# A minibinder against a MarR family regulator

A methionine sits in a target loop just beyond two consecutive arginines, offering a greasy side chain beside positive charge. It belongs to a DNA-binding MarR family transcriptional regulator from Pacificibacter maritimus.

The target sequence: MKHSPENIIKFATRLAITSDLYRGIIEKRLTAHDLTPAQLAALTHLARRAMPLRVSDIARAIDVGQPAVTKMLIKFERAGWVTLSGSKQDGRVKEASLTRDGGMHLQKVHRSLMPELPSFLDNWSEEQLHHMTDELKSLSNFLETVQKLDVKA

The starting minibinder, 82 residues long: SLREMIKESLRQAFMVEELISEEDLLDTFRELYKKYGEGLSEEEVEKRAKKDLKAAVKAFKEWKKNPNMTFEEFLKIYEKNR

Predicted starting complex, target first:
């Protein structure tokens, strides 16, 4: 083992504290947008995938049950943020797509959740920001692998 | 058609550019070619997805130079470089 247990614990502790603080702020601010964290995750996933997605695809991606995703999509359709249509491969399968209004709203929401972060990050060089982003990506990829092993048990 | 699905994916990426990475778009192209590119091997899927991504990246670079660009103008740049 290359690193001392104390330094590993300090890292894990700081990671947990940072994550909890960030999440708490985001969740509180989402109530002003009439969105839950799961609803934001569903819309964001639709935006990033840039294609029609089935209920099952969305449910798997955000780790939420299909009935809950169906309720979200009905809410989003009523708001004009998504359209529901039959799949081109199988018209009986419903797929969701983000509308123009949904995309514009989603970007506005994302910009509003942590407006303080750009100002804080101005204290970082471009290299520091890029490096930290790469390290966080590497760590999150590893954690996804660990999570996948636990689910299979 | 597959071509129409790829164009629609580009429209969505153009619409929500701030939220989508090159990696996200590459994964979308891979998925479209896997699901709707009949008879394509994994190697052919990857090759075609990367070709479309390369064209899309060039179009986004031109869009950054002229943010008032319409999607129709963006698409022409993509098609020219594909």
């Amino acid at each position: 083992m290359k690193h001392s247990p104390e330094n590993i614990i300090k890292f894990a502790t700081r990671l947990a504290i940072t994550s909890d603080l960030y999440r708490g702020i985001i969740e509180k601010r989402l109530t002003a947008h009439d969105l839950t964290p799961a609803q934001l995750a569903a819309l964001t996933h639709l935006a990033r995938r840039a294609m029609p997605l089935r209920v099952s695809d969305i449910a798997r991606a955000i780790d939420v049950g299909q009935p809950a995703v169906t309720k979200m999509l009905i809410k989003f359709e009523r708001a004009g943020w998504v359209t529901l249509s039959g799949s081109k491969q199988d018209g009986r399968v419903k797929e969701a797509s983000l509308t123009r209004d949904g995309g514009m709203h989603l970007q506005k929401v994302h910009r509003s959740l942590m407006p303080e972060l750009p100002s804080f990050l101005d204290n970082w060089s471009e290299e520091q920001l890029h490096h930290m982003t790469d390290e966080l990506k590497s760590l999150s990829n590893f954690l996804e692998t660990v999570q996948k092993l636990d689910v299979k048990a | 058609s597959l071509r129409e699905m790829i164009k629609e994916s580009l429209r969505q990426a153009f619409m929500v550019e701030e939220l989508i990475s090159e990696e996200d778009l590459l994964d979308t192209f891979r998925e479209l070619y896997k699901k709707y590119g009949e008879g394509l091997s994994e190697e052919e899927v990857e090759k075609r997805a990367k070709k479309d991504l390369k064209a899309a990246v060039k179009a986004f670079k031109e869009w950054k130079k002229n943010p008032n660009m319409t999607f129709e103008e963006f698409l022409k740049i993509y098609e020219k470089n594909r």

All structures and binding effects described here come from computational prediction, not from experiments. Replacements are always in the binder, and each variant is built from and compared with the incumbent, the best design so far.

## The loop and the second helix

What happens with p.Glu18Phe, p.Ile20Leu, p.Glu23Asp and p.Thr28Val together? In the binder's loop, Glu18 pairs with target Arg111 and Ile20 rests on target Arg48. In its second helix, Glu23 pairs with target Lys137 and Thr28 hydrogen-bonds to target Arg49's backbone. The set is predicted to weaken binding greatly, and no reliable pose emerges. Removing a charge and a hydroxyl together may be costly.

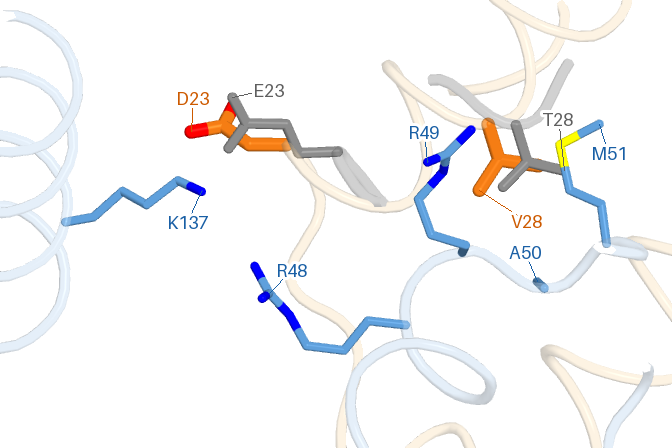
Close-up of p.Thr28Val and p.Glu23Asp with target Arg49, Met51 and Lys137, showing old side chains in gray, new ones in orange and target residues in blue. Throughout, dashed lines are the polar contacts of just the one model drawn; the description keeps to bonds found in a majority of the models.

How about p.Glu4Tyr, p.Glu18Tyr, p.Glu23Leu and p.Tyr36His? Glu18 and Glu23 hold those salt bridges, Tyr36 grazes target Gln89, and Glu4 has no steady partner. These are predicted to weaken binding. Tyr18 lies against target Gln107 and Leu23 against target Glu144, and new contacts elsewhere probably fail to repay the lost bridges.

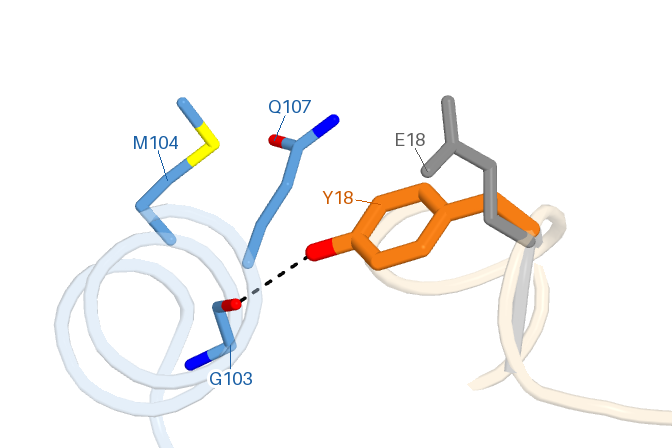
p.Glu18Tyr near target Met104 and Gln107, with the old binder laid onto the new pose.

Can the binder take p.Glu17Tyr and p.Asp24Leu? Glu17 only brushes target Gln107, while Asp24 forms a salt bridge with target Arg48. The pair is predicted to weaken binding, leaving the pose uncertain. Leucine cannot balance arginine's charge, which may explain it.

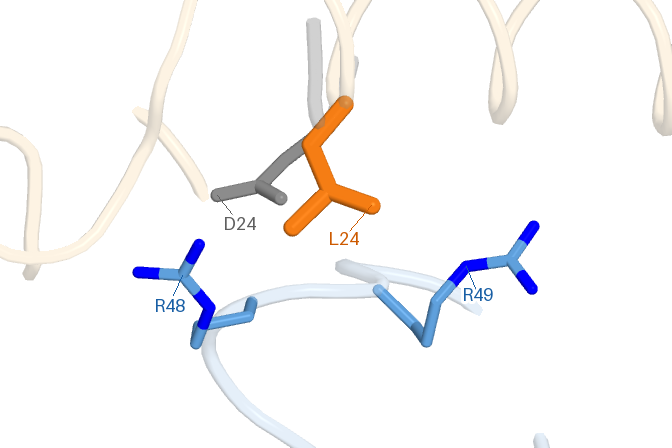
p.Asp24Leu beside target Arg48 and Arg49.

## Where the first helix meets the loop

What follows from p.Met15Phe, p.Glu17Pro and p.Lys34Arg? Met15, ending the first helix, lies on target Thr99 and Arg100. Glu17 skims target Gln107, and Lys34 makes no lasting contact. This variant is predicted to strengthen binding and becomes the incumbent. Phe15 rests on target Arg100, Pro17 and Arg34 touch little or nothing, and the binder's Leu19 and Ile20 reach target Ala47. A ring may suit the flat face of arginine, or proline may stiffen the loop.

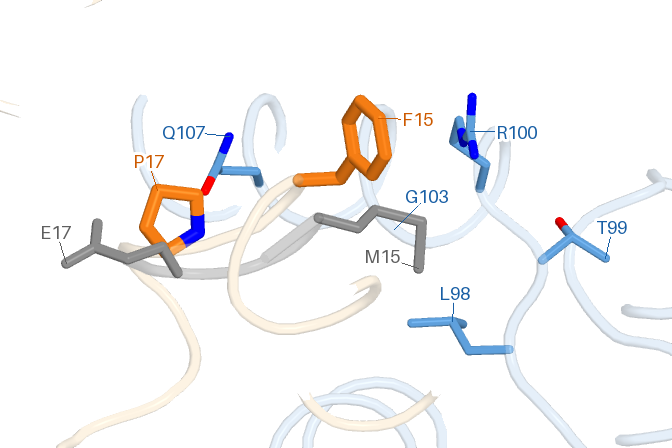
p.Met15Phe and p.Glu17Pro with target Thr99, Arg100 and Gln107.

Is there room for p.Ser9Arg, p.Ile20Leu and p.Glu23Asp? Ser9 hydrogen-bonds to target Ala50's backbone, Ile20 touches target Ala47, and Glu23 pairs with target Lys137. The three are predicted to weaken binding sharply, with no dependable pose. A long, positive arginine may fit poorly where a small hydroxyl meets the backbone, though it is not tested alone.

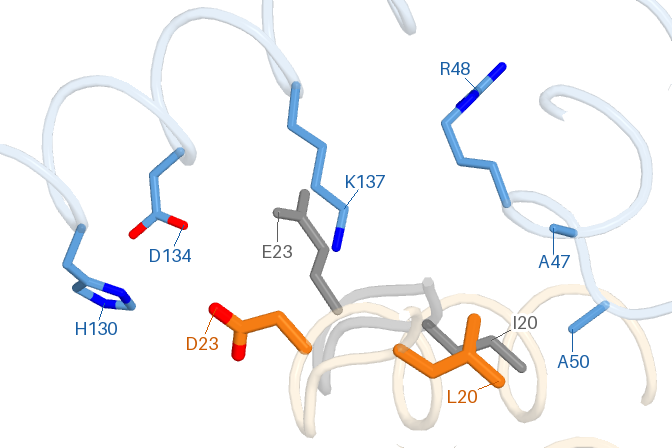
p.Ile20Leu and p.Glu23Asp with target Ala47, Arg48 and Lys137.

What do p.Phe15Pro, p.Glu18Tyr, p.Thr28Ile and p.Trp63Arg do? Phe15 covers target Arg100, Glu18 pairs with target Arg111, Thr28 bonds to target Arg49's backbone, and Trp63 has no steady target contact. Together they are predicted to weaken binding severely. Pro15 moves to target Gly103 and Met104, Tyr18 bonds to target His110, and Ile28 merely leans on target Arg49. Lost polar contacts are a likely cause, and replacing tryptophan might also disturb the binder's fold.

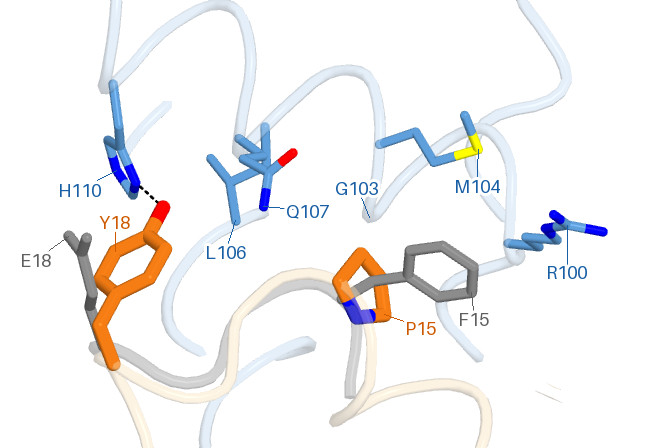
p.Phe15Pro and p.Glu18Tyr near target Arg100, Gly103 and His110, with the old binder laid onto the new pose.

And p.Ser9Ile, p.Leu19Val, p.Glu23Trp and p.Thr28Gln? Ser9 and Thr28 bond to the target's backbone, Glu23 pairs with target Lys137, and Leu19 nestles among target Ala47, Leu106, Gln107 and His110. This combination is predicted to weaken binding drastically, and its placement is unreliable. With so many contacts disturbed, no single cause stands out.

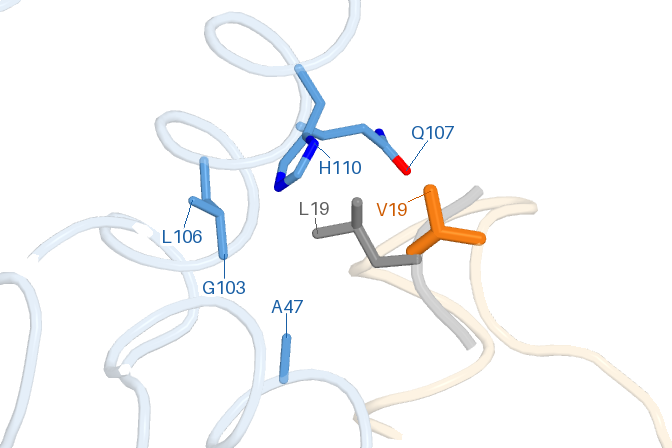
p.Leu19Val among target Ala47, Leu106 and His110, with the variant laid onto the earlier design's pose.

## Around the target's arginines

How does the interface respond to p.Glu18Pro, p.Asp24Asn and p.Lys35Gln? Glu18 pairs with target Arg111 and bonds through its backbone to target Gln107. Asp24 pairs with target Arg48, and Lys35 grazes target Gln89. The variant is predicted to weaken binding by a wide margin and yields no trustworthy pose. Neutralizing both acids plausibly leaves the arginines without partners.

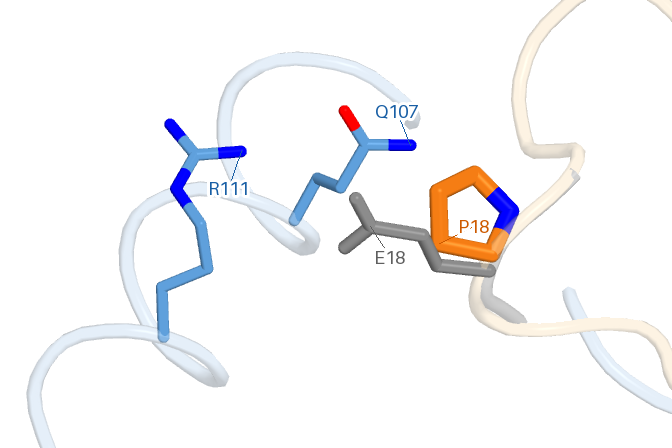
p.Glu18Pro beside target Gln107 and Arg111.

What of p.Val16Pro, p.Ile20Val and p.Lys35Asp? Val16 sits on target Gly103, Met104 and Gln107, Ile20 on target Ala47, and Lys35 at the edge of target Gln89. They are predicted to weaken binding. Pro16 keeps the same neighbors, but Val20 hardly reaches the target and Asp35 drifts free. Looser packing from the shorter side chain at 20 may contribute.

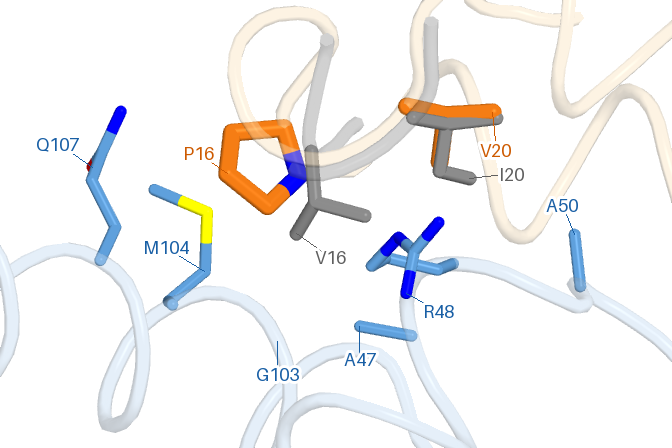
p.Val16Pro and p.Ile20Val with target Ala47, Gly103 and Gln107.

Where do p.Phe15Gln, p.Asp24Pro, p.Glu31Arg and p.Tyr36Glu lead? Phe15 lies on target Arg100, Asp24 and Glu31 pair with target Arg48 and Arg49 respectively, and Tyr36 brushes target Gln89. The group is predicted to weaken binding markedly. Gln15 bonds to target Arg100's backbone, but Pro24 offers no charge and Glu36 finds no partner. Arg31 pairs with target Asp57 while sitting close to target Arg49, probably trading attraction there for repulsion.

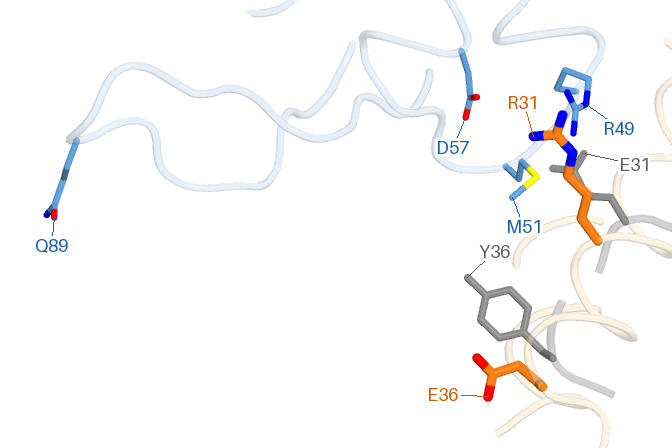
p.Glu31Arg and p.Tyr36Glu with target Arg49, Asp57 and Gln89.

Do p.Glu18Asn, p.Glu23Asp, p.Asp24Met and p.Glu31Ile change the picture? The original acids pair with target Arg111, Lys137, Arg48 and Arg49, in that order. These replacements are predicted to weaken binding heavily, and no convincing pose forms. Only position 23 stays negative, so the likely problem is lost charge opposite the arginines.

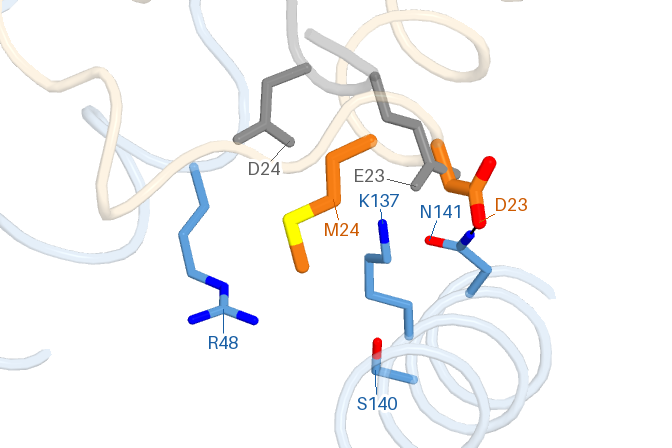
p.Asp24Met and p.Glu23Asp with target Arg48 and Lys137.

What if the replacements are p.Glu18Leu and p.Asp24Glu? Again the original partners are target Arg111 and Arg48. The two are predicted to weaken binding. Glu24 preserves its salt bridge, whereas Leu18 keeps its contacts with target Gln107 but cannot pair with Arg111. That suggests the charge at 18 matters, although the longer acid at 24 could share the cost.

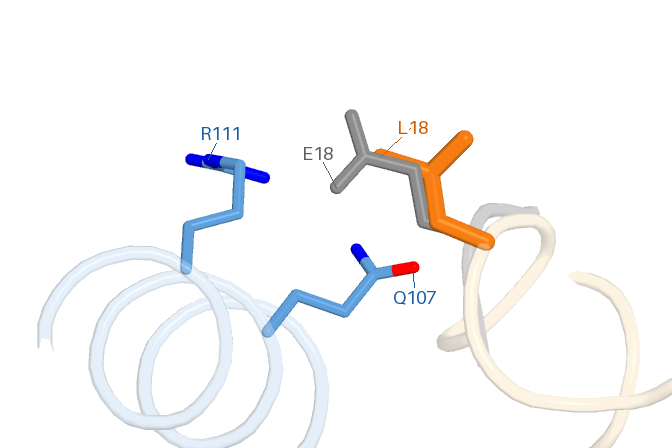
p.Glu18Leu beside target Gln107 and Arg111.

## The first helix and its neighbors

How do p.Gln12Leu and p.Leu19Val fare? Gln12 bonds to the backbone of target Leu46 and Ala47, and Leu19 fills the space by target Leu106 and His110. The pair is predicted to weaken binding substantially. Leu12 contacts target Ala47, Ala50 and Leu98 without those bonds, while Val19 scarcely reaches its neighbors. Valine appears too short for this hydrophobic spot, though its effect is not isolated.

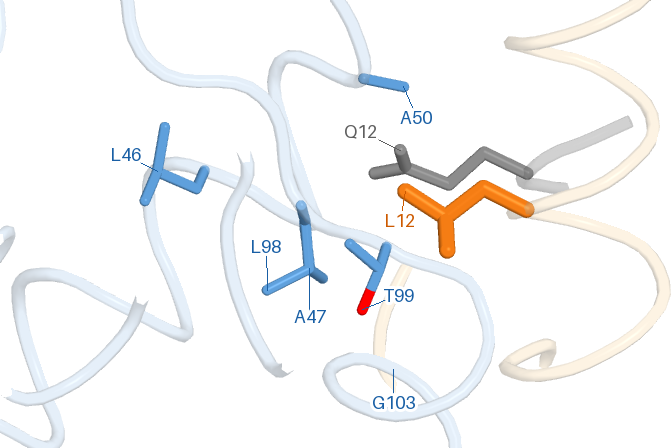
p.Gln12Leu among target Leu46, Ala47, Ala50 and Leu98.

What comes of p.Phe15Tyr and p.Ser21Asp? Phe15 rests on target Arg100, and Ser21 in the loop has no steady partner. This pair is predicted to strengthen binding, giving a new incumbent. Tyr15 spreads across target Leu98, Thr99 and Arg100, Asp21 pairs with target Lys137, and the binder's Gln12 shifts its bonding to target Met51's backbone. Broader packing, the added bridge or both could be responsible.

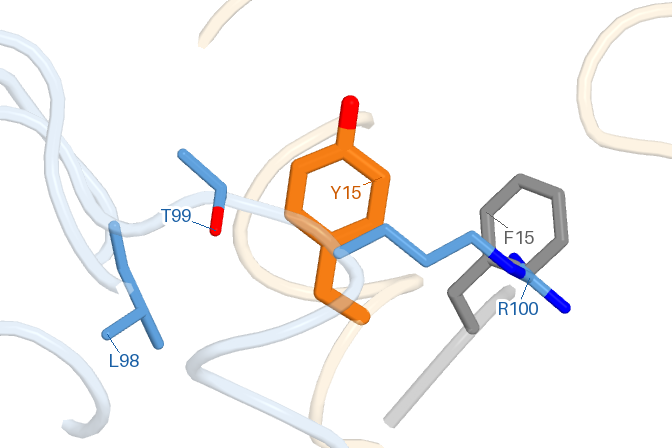
p.Phe15Tyr against target Leu98, Thr99 and Arg100.

Will the site accept p.Gln12Phe, p.Tyr15Phe, p.Asp24Thr and p.Asp27Glu? Gln12 lies on target Ala50 and Met51, Tyr15 spans target Leu98 to Arg100, Asp24 pairs with target Arg48, and Asp27 skims target Arg49. The set is predicted to weaken binding considerably, with no credible pose. A rigid ring may crowd position 12, and threonine cannot supply the charge at 24.

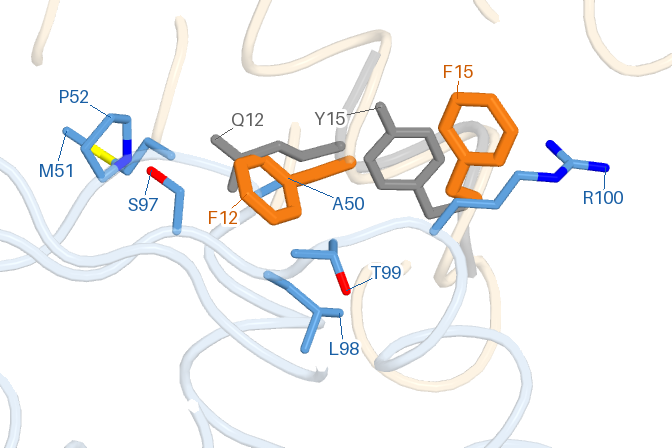
p.Gln12Phe and p.Tyr15Phe near target Ala50, Met51 and Arg100, with the variant laid onto the earlier design's pose.

What about p.Tyr15Asn and p.Asp21Ser? Tyr15 covers target Leu98 to Arg100, and Asp21 pairs with target Lys137. This variant is predicted to weaken binding. Asn15 touches only Arg100, and Ser21 has no stable contact. The result supports the value of the ring or the bridge without separating them.

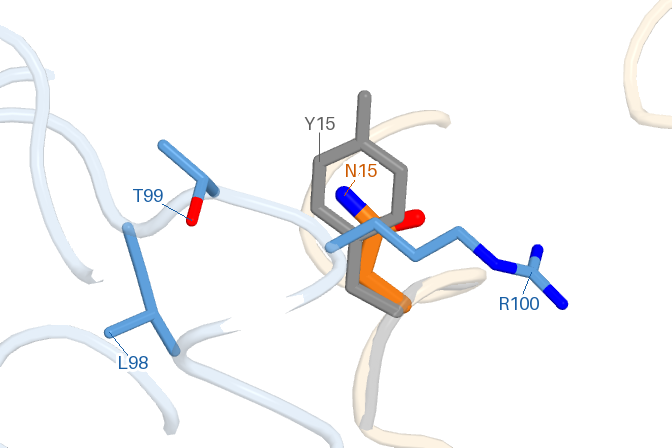
p.Tyr15Asn beside target Leu98, Thr99 and Arg100.

How does the binder do with p.Arg3Lys, p.Met5Glu, p.Gln12Met and p.Glu23Asp? Arg3 and Met5 lack steady target contacts, Gln12 bonds to target Met51's backbone, and Glu23 engages target Lys137 and Asn141. These four are predicted to strengthen binding and are carried forward. Lys3 stays free, Glu5 pairs with target Lys88, and Asp23 keeps the Lys137 bridge. Flexible Met12 lies along target Ala50, Met51 and Pro52, while the binder's Lys35 gains target Glu95. Packing and new bridges plausibly outweigh the lost hydrogen bonds. Aspartate at 23 is evidently tolerated here, so its earlier appearances may have suffered from their companions.

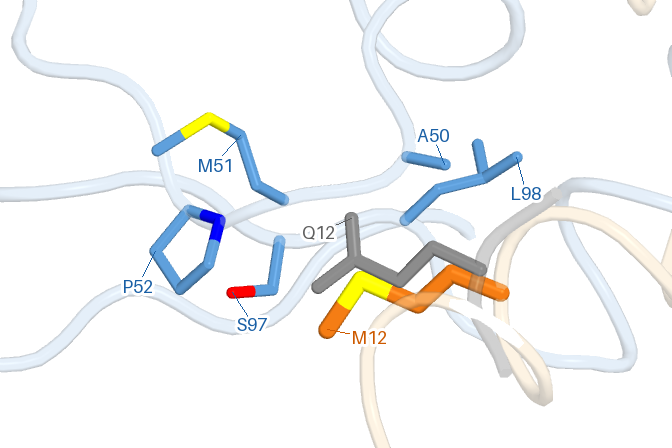
p.Gln12Met against target Ala50, Met51 and Pro52.

## What the target wants

That variant is the best overall, with a confidently modelled interface and much stronger predicted binding than the start. It carries p.Arg3Lys, p.Met5Glu, p.Gln12Met, p.Met15Tyr, p.Glu17Pro, p.Ser21Asp, p.Glu23Asp and p.Lys34Arg.

Its sequence: SLKEEIKESLRMAFYVPELIDEDDLLDTFRELYRKYGEGLSEEEVEKRAKKDLKAAVKAFKEWKKNPNMTFEEFLKIYEKNR

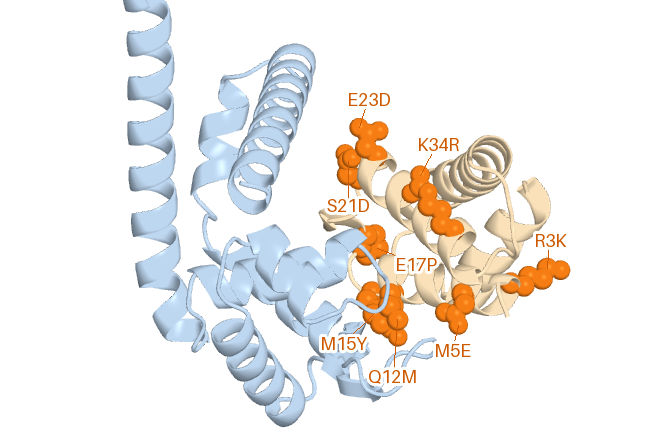
The final complex, with the target in pale blue, the binder in pale orange and side chains that differ from the start as orange spheres.

Because replacements always come in groups, each preference is an inference. The predictions favor acids facing the target's positive residues: binder position 18 opposite Arg111, 24 opposite Arg48, 31 opposite Arg49, 21 and 23 opposite Lys137, and 5 opposite Lys88. The binder's Lys35 supplies the reverse pairing with target Glu95.

For packing, they favor a flexible methionine at binder position 12 against target Ala50 to Pro52, an aromatic ring at 15 on target Arg100, and full-length leucine at 19 by target Leu106 and His110. Small hydroxyl side chains at 9 and 28 suit the backbone of target Ala50 and Arg49.

The predictions disfavor variants that remove the charge at 18, 24 or 31, shorten the side chain at 19 or 20, or give up the hydroxyl at 9 or 28.